# Mutational analysis of a minibinder against a bS18-alanine N-acetyltransferase

This site asks a binder to combine three kinds of chemistry: pairing with the backbone of a β-strand, covering aliphatic and aromatic side chains, and accommodating nearby charges of both signs. The target is the [ribosomal protein bS18]-alanine N-acetyltransferase from Microbacteriaceae, and the binder has 66 residues.

Target sequence: MLLETSIFVSDAWSPQLMAAELTNSTGYYLVVTSSAGEIVAYAGMLAPIGSPDSDIQTIAVAPGARRHGIARDLMQRMMAEAIDRGARETFLEVRVDNPGAQALYESLGFEGIAVRPRYYMPDGVDALVMRVRHRAPDTPAGGLS

Starting binder sequence: SEFLKIRPLKELKSEEEKVSKQLKKMFKELYEEAKKKYPGNEEKISYAVERLEADEGTLLPILKNN

Backbone model:
Amino acid sequence: MLLETSIFVSDAWSPQLMAAELTNSTGYYLVVTSSAGEIVAYAGMLAPIGSPDSDIQTIAVAPGARRHGIARDLMQRMMAEAIDRGARETFLEVRVDNPGAQALYESLGFEGIAVRPRYYMPDGVDALVMRVRHRAPDTPAGGLS
Amino acid sequence: SEFLKIRPLKELKSEEEKVSKQLKKMFKELYEEAKKKYPGNEEKISYAVERLEADEGTLLPILKNN
């Protein structure tokens, strides 16, 4: 839980964990392959069917594949799937010292809604919690807007 | 783009070992890039792999469970 992310990143992609994610009905994971068959990006979210909330879990683009709009395409596809599953909102966390990622998310309609102090360790950086709303909130419970 | 394909991971379920190997390769590339940025700082390197390559997106923690 402290500082073993790089070691456990390689274990996190074991065939066993991959198989578990493929059977997880709440998940939605994408890969991007080149014409040579190599994976150059991936992304994933948790979007339980019927839940009003969905959460971006991961998004990564290999260095050689950047600046082609891949991350934007992955985000848009994940948000479209969340909407199809009934989500009204998508959430993510991002470091406050990462303005490039924040700008991407803002361009997709995400807004900062909260700060989680010292969320990222070991350097103690805050997380900005961001949210995008996909459609009007549930009308029967929230009254008329 | 025409030379890049976005595919749901579920379409590749018969290829889990191959996909796992390729993802580990991609993360190794990200890790090596971060090592060049922050030489000798293993903690910063680990979090850079998760968060710093945001020209098009930021890597969130993999398989969050808390």
């Amino acid at each position: 839980m402290l500082l073993e992310t790089s070691i456990f990143v390689s274990d996190a992609w074991s065939p066993q964990l991959m198989a578990a994610e493929l059977t997880n009905s709440t998940g939605y994971y994408l890969v991007v392959t080149s014409s040579a068959g190599e994976i150059v990006a991936y992304a994933g979210m948790l979007a339980p069917i019927g839940s009003p909330d969905s959460d971006i879990q991961t998004i990564a683009v290999a260095p050689g594949a950047r600046r082609h709009g891949i991350a934007r395409d992955l985000m848009q596809r994940m948000m479209a799937e969340a909407i199809d599953r009934g989500a009204r909102e998508t959430f993510l966390e991002v470091r406050v010292d990462n303005p490039g990622a924040q700008a991407l998310y803002e361009s997709l309609g995400f807004e900062g809604i909260a700060v989680r102090p010292r969320y990222y360790m070991p350097d103690g950086v805050d997380a900005l919690v961001m949210r995008v709303r996909h459609r009007a909130p549930d009308t029967p419970a929230g009254g008329l807007s | 783009s025409e030379f890049l394909k976005i595919r749901p991971l579920k379409e590749l379920k018969s290829e889990e070992e191959k996909v796992s190997k390729q993802l580990k390769k991609m993360f190794k590339e990200l890790y090596e890039e971060a090592k060049k940025k922050y030489p000798g700082n293993e903690e910063k390197i680990s979090y850079a792999v998760e968060r710093l390559e945001a020209d098009e997106g930021t890597l969130l923690p993999i398989l969050k469970n808390n």

All structures and outcomes here are computed, with each verdict coming from a predicted model of the complex and none from an experiment.

Initially, binder residues 3 to 9 run along the target strand containing Y29, V31 and T33, and two binder helices supply further contacts. Each design is compared with the template, the best design up to that point. Mutated positions are always the binder's.

## I to L at position 6, E to Q at 43, L to I at 60

These mutations are predicted to be deleterious, and no reliable binding arrangement emerges. In the template, binder I6 rests against target L30, L74 and R77, while the other two positions are marginal contacts. Leucine's different branching may fit this patch poorly, but it is not tested alone.

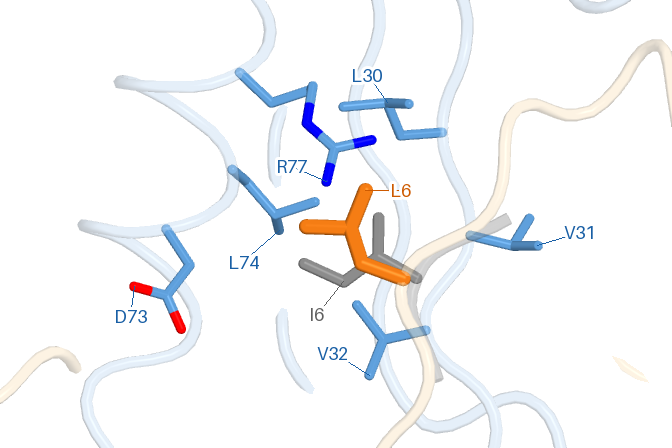
I to L at position 6 near target L30, L74 and R77, with the old side chain gray, the new one orange and target residues blue. Here and below, any dashes link polar atoms that lie close in one sampled model; the text follows the consensus of the predictions, so the two can differ.

## F to D at position 3, E to D at 33

The predicted effect is positive, and this design becomes the template. Position 3 keeps its backbone hydrogen bond to target S35, which needs no aromatic ring. The shorter binder D33 still meets target P63 but, in this model, lacks the salt bridge to target R66. The binder shifts, and its contacts do not explain the gain.

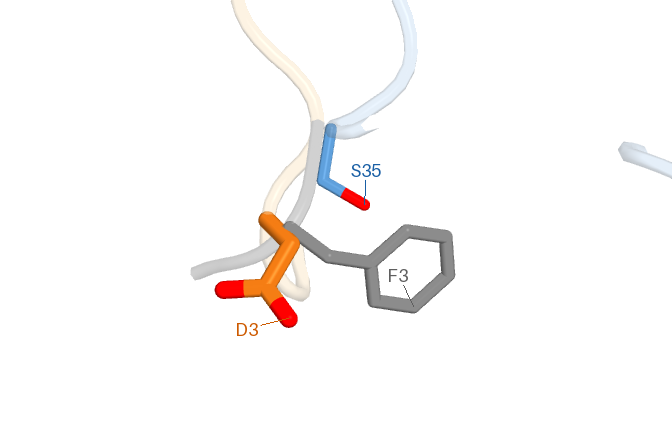
F to D at position 3 beside target S35.

## E to K at position 16, R to K at 51, K to E at 64

This combination is computed to be favorable and is carried forward. As the binder moves, position 16 trades target L22 for P15, and position 51 remains without a steady partner. Position 64 gives up packing on target Q57 and a salt bridge to target E93, so that ion pair appears dispensable.

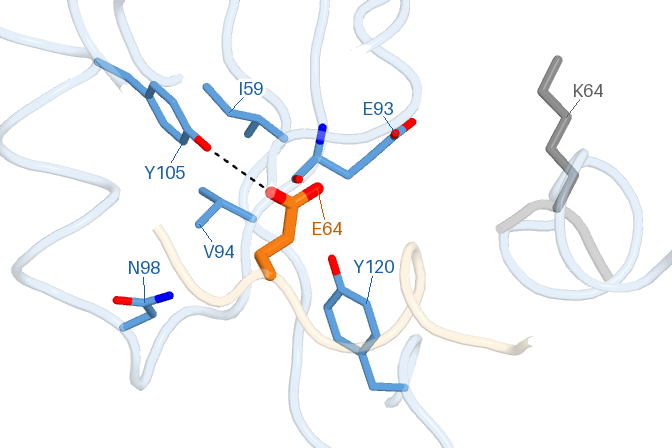
K to E at position 64, overlaid near target E93, V94 and Y120.

## K to R at position 5, P to K at 8, F to I at 27

The design is predicted to be severely damaging, with no dependable placement on the target. In the template, binder K5 pairs with the backbone of target T33, P8 contacts target L30, and F27 lies against target W13 and Y42. Losing the rigid proline or the aromatic ring could be responsible.

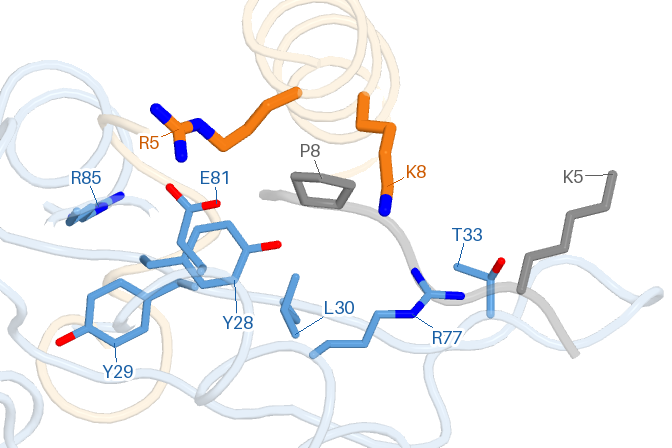
P to K at position 8 and K to R at 5, overlaid near target Y29, L30 and T33.

## L to Q at position 59, P to S at 61

Together these are predicted to diminish binding. Binder L59 and P61 pack against target V9 and F8, respectively, whereas their polar replacements only graze target Q57 and T58 in a shifted complex. The cost plausibly comes from lost nonpolar contact.

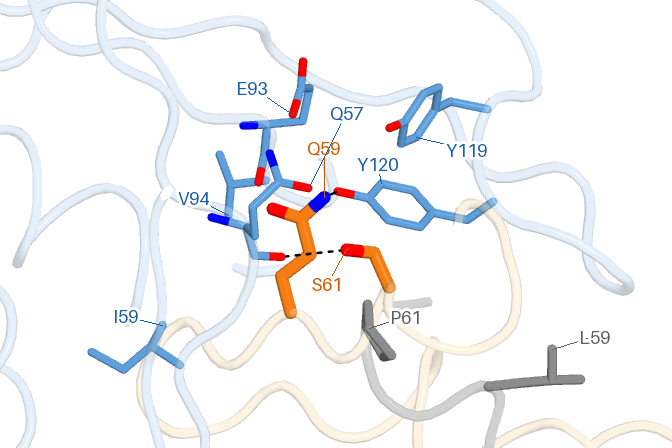
L to Q at position 59 and P to S at 61, overlaid near target Q57, I59 and E93.

## E to I at position 29

This mutation is predicted to be beneficial and enters the template. The glutamate on the first helix hardly reaches target P63, but isoleucine packs against it, probably because a hydrocarbon suits the proline ring better than a carboxylate does. The binder also resettles, bringing its L30 onto target Y42.

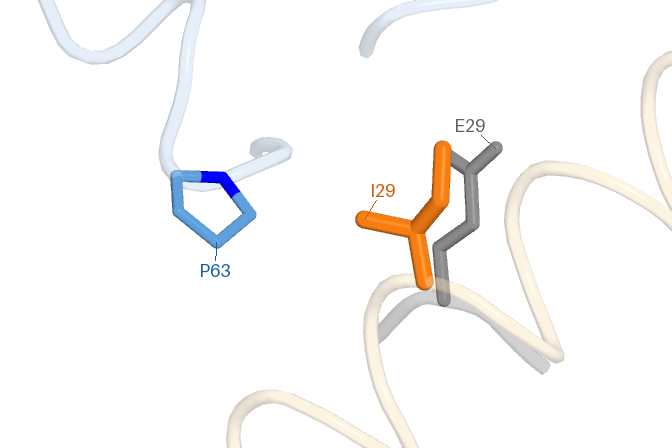
E to I at position 29 beside target P63.

## Q to E at position 22

The predicted effect is negative. Binder Q22 contacts target E38 and I39, while glutamate keeps only I39. The accompanying shift breaks the binder's D3 hydrogen bond to target S35, its K25 salt bridge to target E38 and its L30 contact with target Y42. These wider losses may matter more than the added charge.

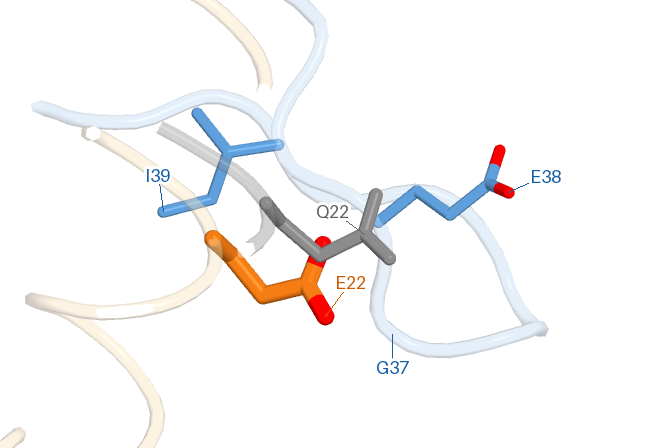
Q to E at position 22 near target G37, E38 and I39.

## K to E at position 5, P to F at 61, E to K at 64

This set is computed to be strongly unfavorable. Backbone pairing with target T33 survives the charge reversal at position 5. Binder F61 finds no stable partner, and K64 only brushes target W13 and Q57. The displaced binder loses packing on target E38, Y42 and Y120, which no one mutation can be blamed for.

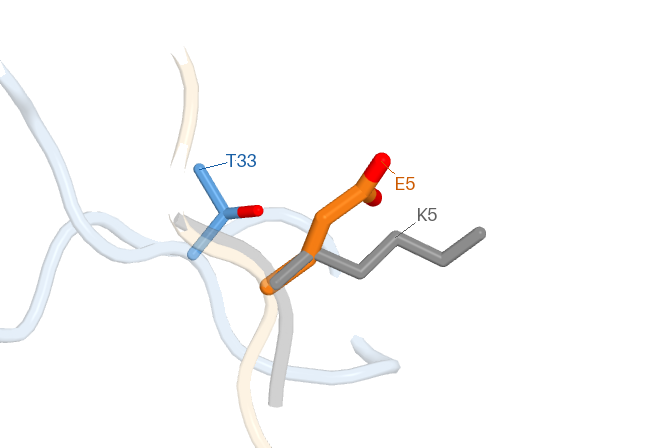
K to E at position 5 beside target T33.

## E to M at position 2

Methionine is predicted to be deleterious. It reaches target H68, where the glutamate has no lasting contact. However, the binder moves, its L30 leaves target Y42, and its D55 loses a hydrogen bond to that tyrosine. A new contact at the terminus seems not to repay these losses.

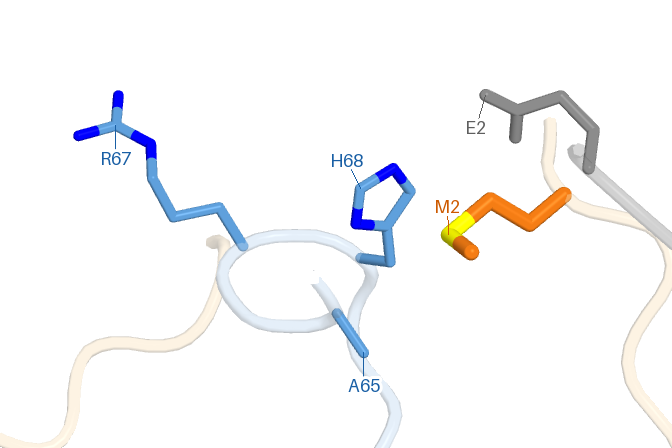
E to M at position 2 near target A65, R67 and H68.

## V to D at position 19

Aspartate is predicted to be highly damaging, leaving no credible complex. Binder V19 makes only slight contact with target I39, so lost packing is an insufficient explanation. A carboxylate beside this nonpolar residue may be costly to desolvate, and aspartate may also destabilize the first helix.

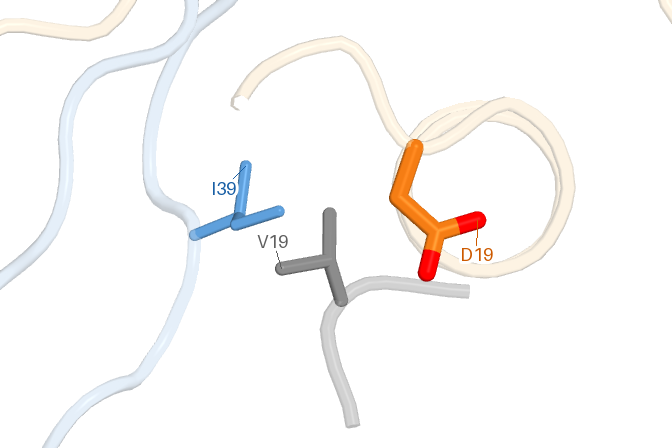
V to D at position 19, overlaid near target I39.

## V to T at position 19, S to D at 46, E to K at 64

The predicted effect is strongly negative. Threonine preserves the slight contact with target I39, binder D46 loses touch with target P122, and K64 merely skims target E93 and its surroundings. In the altered complex, binder M26 comes off target V61 and A62, which may contribute.

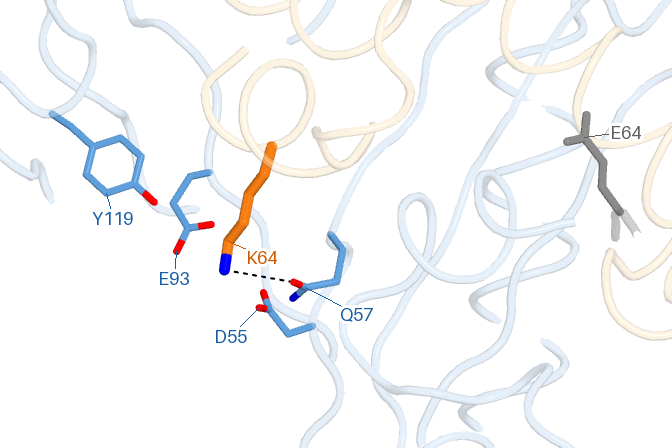
E to K at position 64, overlaid near target D55, Q57, E93 and Y119.

## E to Q at position 64

This small chemical change is predicted to diminish binding sharply. Neither side chain holds a steady target contact, yet the binder shifts and loses contacts with target S35, V61 and Y42. The negative charge may act through longer-range electrostatics or the binder's own structure; direct contacts do not explain it.

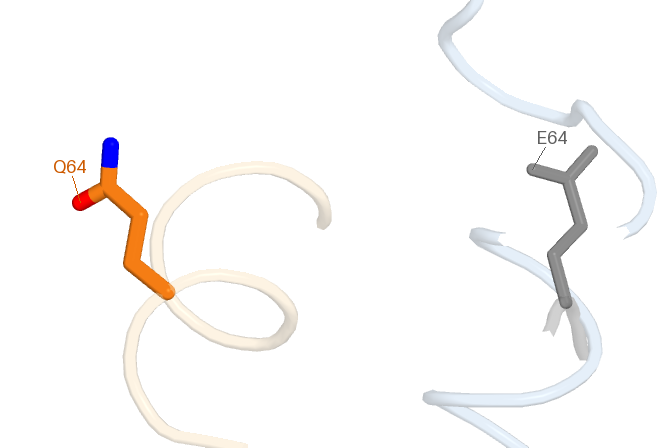
E to Q at position 64, overlaid, with no target residue close enough to draw.

## K to T at position 10, Q to S at 22, L to W at 30

The combination is computed to be very unfavorable. Position 10 loses a faint contact with target N24, and binder S22 hydrogen-bonds to the backbone of target I39. Tryptophan contacts target F8 and P63 instead of Y42. Its bulk may displace the first helix, since binder I29 leaves target P63 and D33 loses the salt bridge it makes to target R66 in the template.

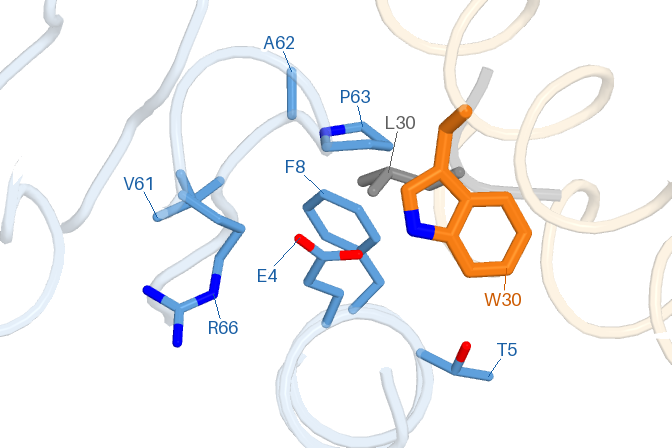
L to W at position 30 near target F8, A62, P63 and R66.

## D to F at position 3, D to E at 33, E to K at 64

Restoring these starting residues is predicted to be strongly deleterious. Positions 3 and 33 keep their contacts, and binder K64 gains salt bridges to target D55 and E93. Meanwhile, packing on target Y42 and Y120 is reduced, suggesting that the ion pairs accompany a poorer overall fit.

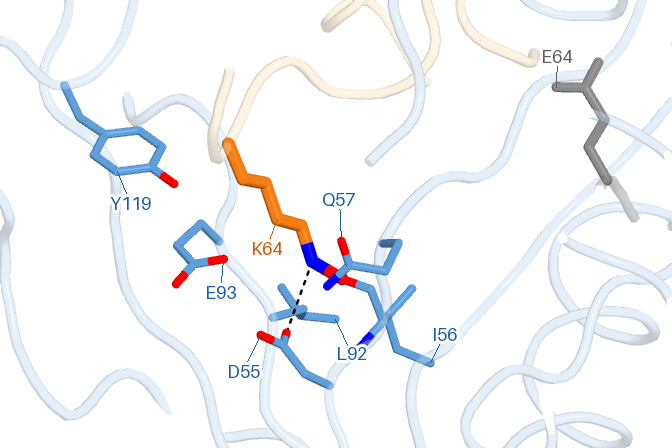
E to K at position 64, overlaid near target D55, I56, Q57 and E93.

## I to V at position 29, L to I at 52, L to D at 63

These mutations are predicted to diminish binding greatly. The shorter valine scarcely reaches target P63, consistent with the earlier benefit of isoleucine. Position 52 stays marginal, drifting from target Y42 toward T58 and I59. Position 63 has no steady target contact in either form, so any effect there is probably indirect.

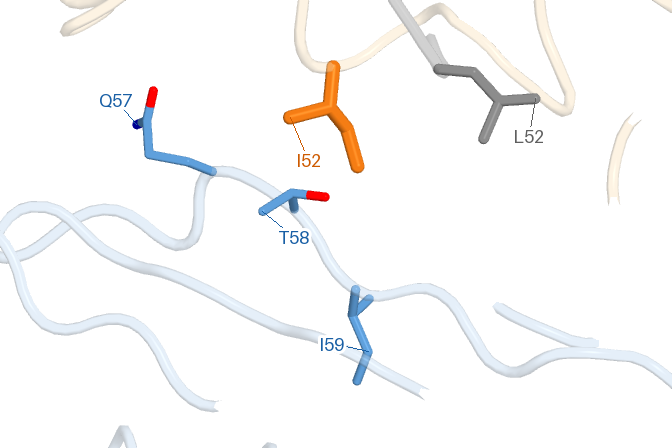
L to I at position 52, overlaid near target Q57, T58 and I59.

## K to E at position 5, I to R at 6, L to A at 9

This design is predicted to be severely damaging and cannot be placed with confidence. All three mutations fall in the strand-pairing segment. Arginine would put a charge against target L30 and L74, near the positive R77, while alanine would remove most of the side chain that packs on target Y29. Either could undermine the pairing.

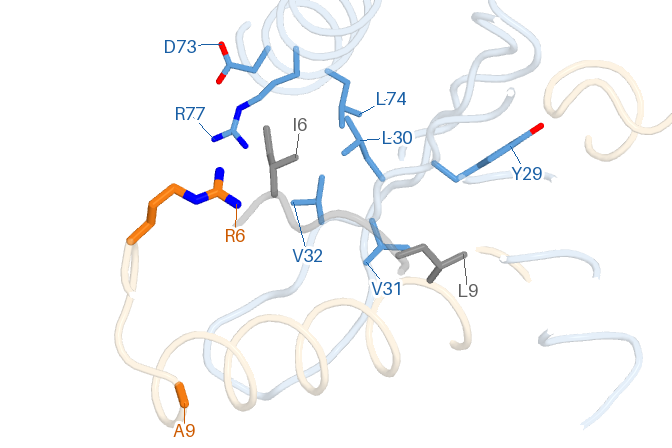
I to R at position 6 and L to A at 9, overlaid near target Y29, L30, L74 and R77.

## K to E at position 5, D to E at 33, P to F at 61

The result is computed to be unfavorable. Binder E5 retains backbone pairing with target T33, and F61 again lacks a partner. Binder E33 keeps the salt bridge to target R66 but leaves P63. The first helix also loses packing on target V61, A62 and Y42, a plausible source of the decline.

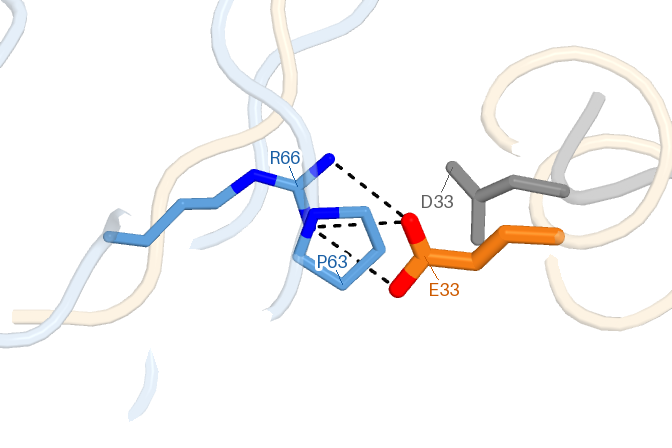
D to E at position 33 near target P63 and R66.

## D to F at position 3, E to K at 64

The predicted effect is again strongly negative. Phenylalanine adds packing on target S35, and lysine forms salt bridges to target D55 and E93 while approaching the like charge of target R116. Binder M26 and I29 lose target V61 and P63, respectively. Every design that replaces binder E64 fares much worse, whatever contacts the replacement makes.

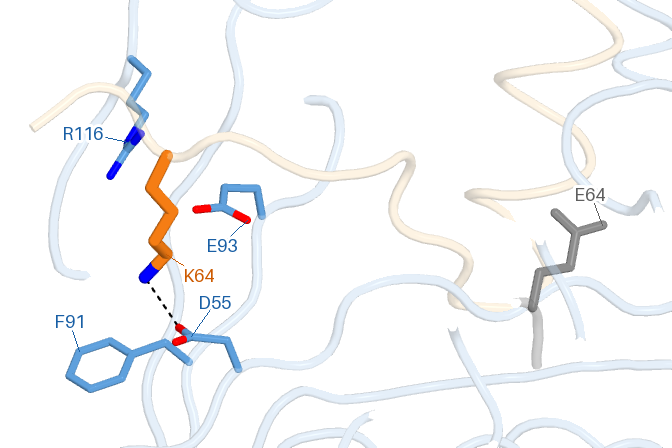
E to K at position 64, overlaid near target D55, E93 and R116.

## Q to E at position 22, K to E at 37, A to F at 48

This combination is predicted to boost binding greatly and is kept. Binder E22 packs on target G37, E38 and I39, while positions 37 and 48 have no steady target contact before or after. Binder L9 gains target V31 and I62 gains target T23, although K25 loses its salt bridge to target E38.

Since glutamate at 22 is unfavorable alone, the gain presumably depends on one or both of the other mutations. They might stabilize the helices or improve the charge balance, but the contacts cannot settle this.

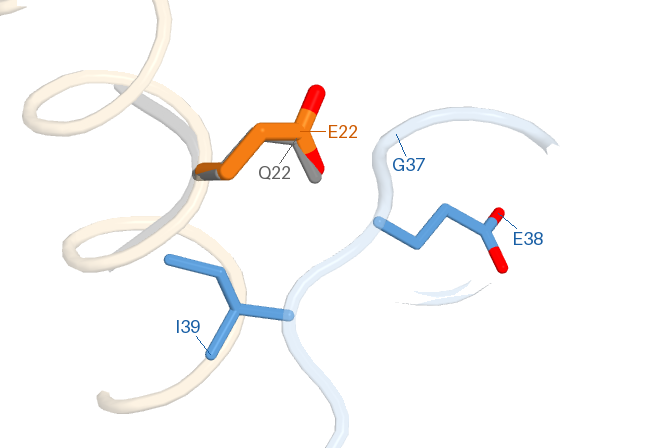
Q to E at position 22 near target G37, E38 and I39.

## The final design

The last design is the best overall and is computed to be far more favorable than the start, with a confidently predicted interface. It carries D3, K16, E22, I29, D33, E37, F48, K51 and E64.

Final binder sequence: SEDLKIRPLKELKSEKEKVSKELKKMFKILYEDAKKEYPGNEEKISYFVEKLEADEGTLLPILENN

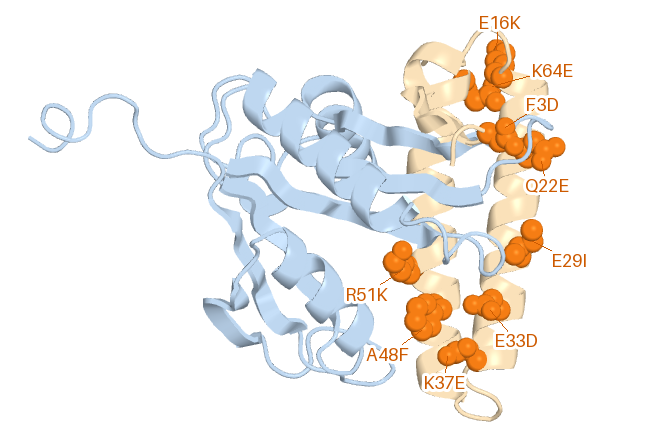
The final complex, with the target pale blue, the binder pale orange and side chains that differ from the start as orange spheres.

## What the target wants from a binder

The predictions favor a segment whose backbone, at positions 3, 5, 7 and 9, pairs with target S35, T33, V31 and Y29. Nonpolar side chains flank these bonds: binder L4 against target V32 and I70, I6 against target L30 and L74, P8 against target L30, and L9 against target Y29.

On the first helix, the models favor hydrophobic residues at 23, 26, 27 and 30 to cover target I39, Y42, V61 and A62. Isoleucine at 29 suits target P63, and an acid at 33 meets target R66. On the second helix, binder Y47 lies against target R95 and Y120, D55 hydrogen-bonds to target Y42 and T58, and L59 and I62 cover target Y29. Glutamate is preferred at 64 despite having no steady partner.

The predictions argue against aspartate at 19, glutamine or lysine at 64, and methionine at 2. Less certainly, because the mutations occur in groups, they disfavor replacing binder I6, P8, L9 or F27, enlarging L30, or making positions 59 and 61 polar. An added contact or salt bridge is not expected to help if the existing packing is lost in exchange.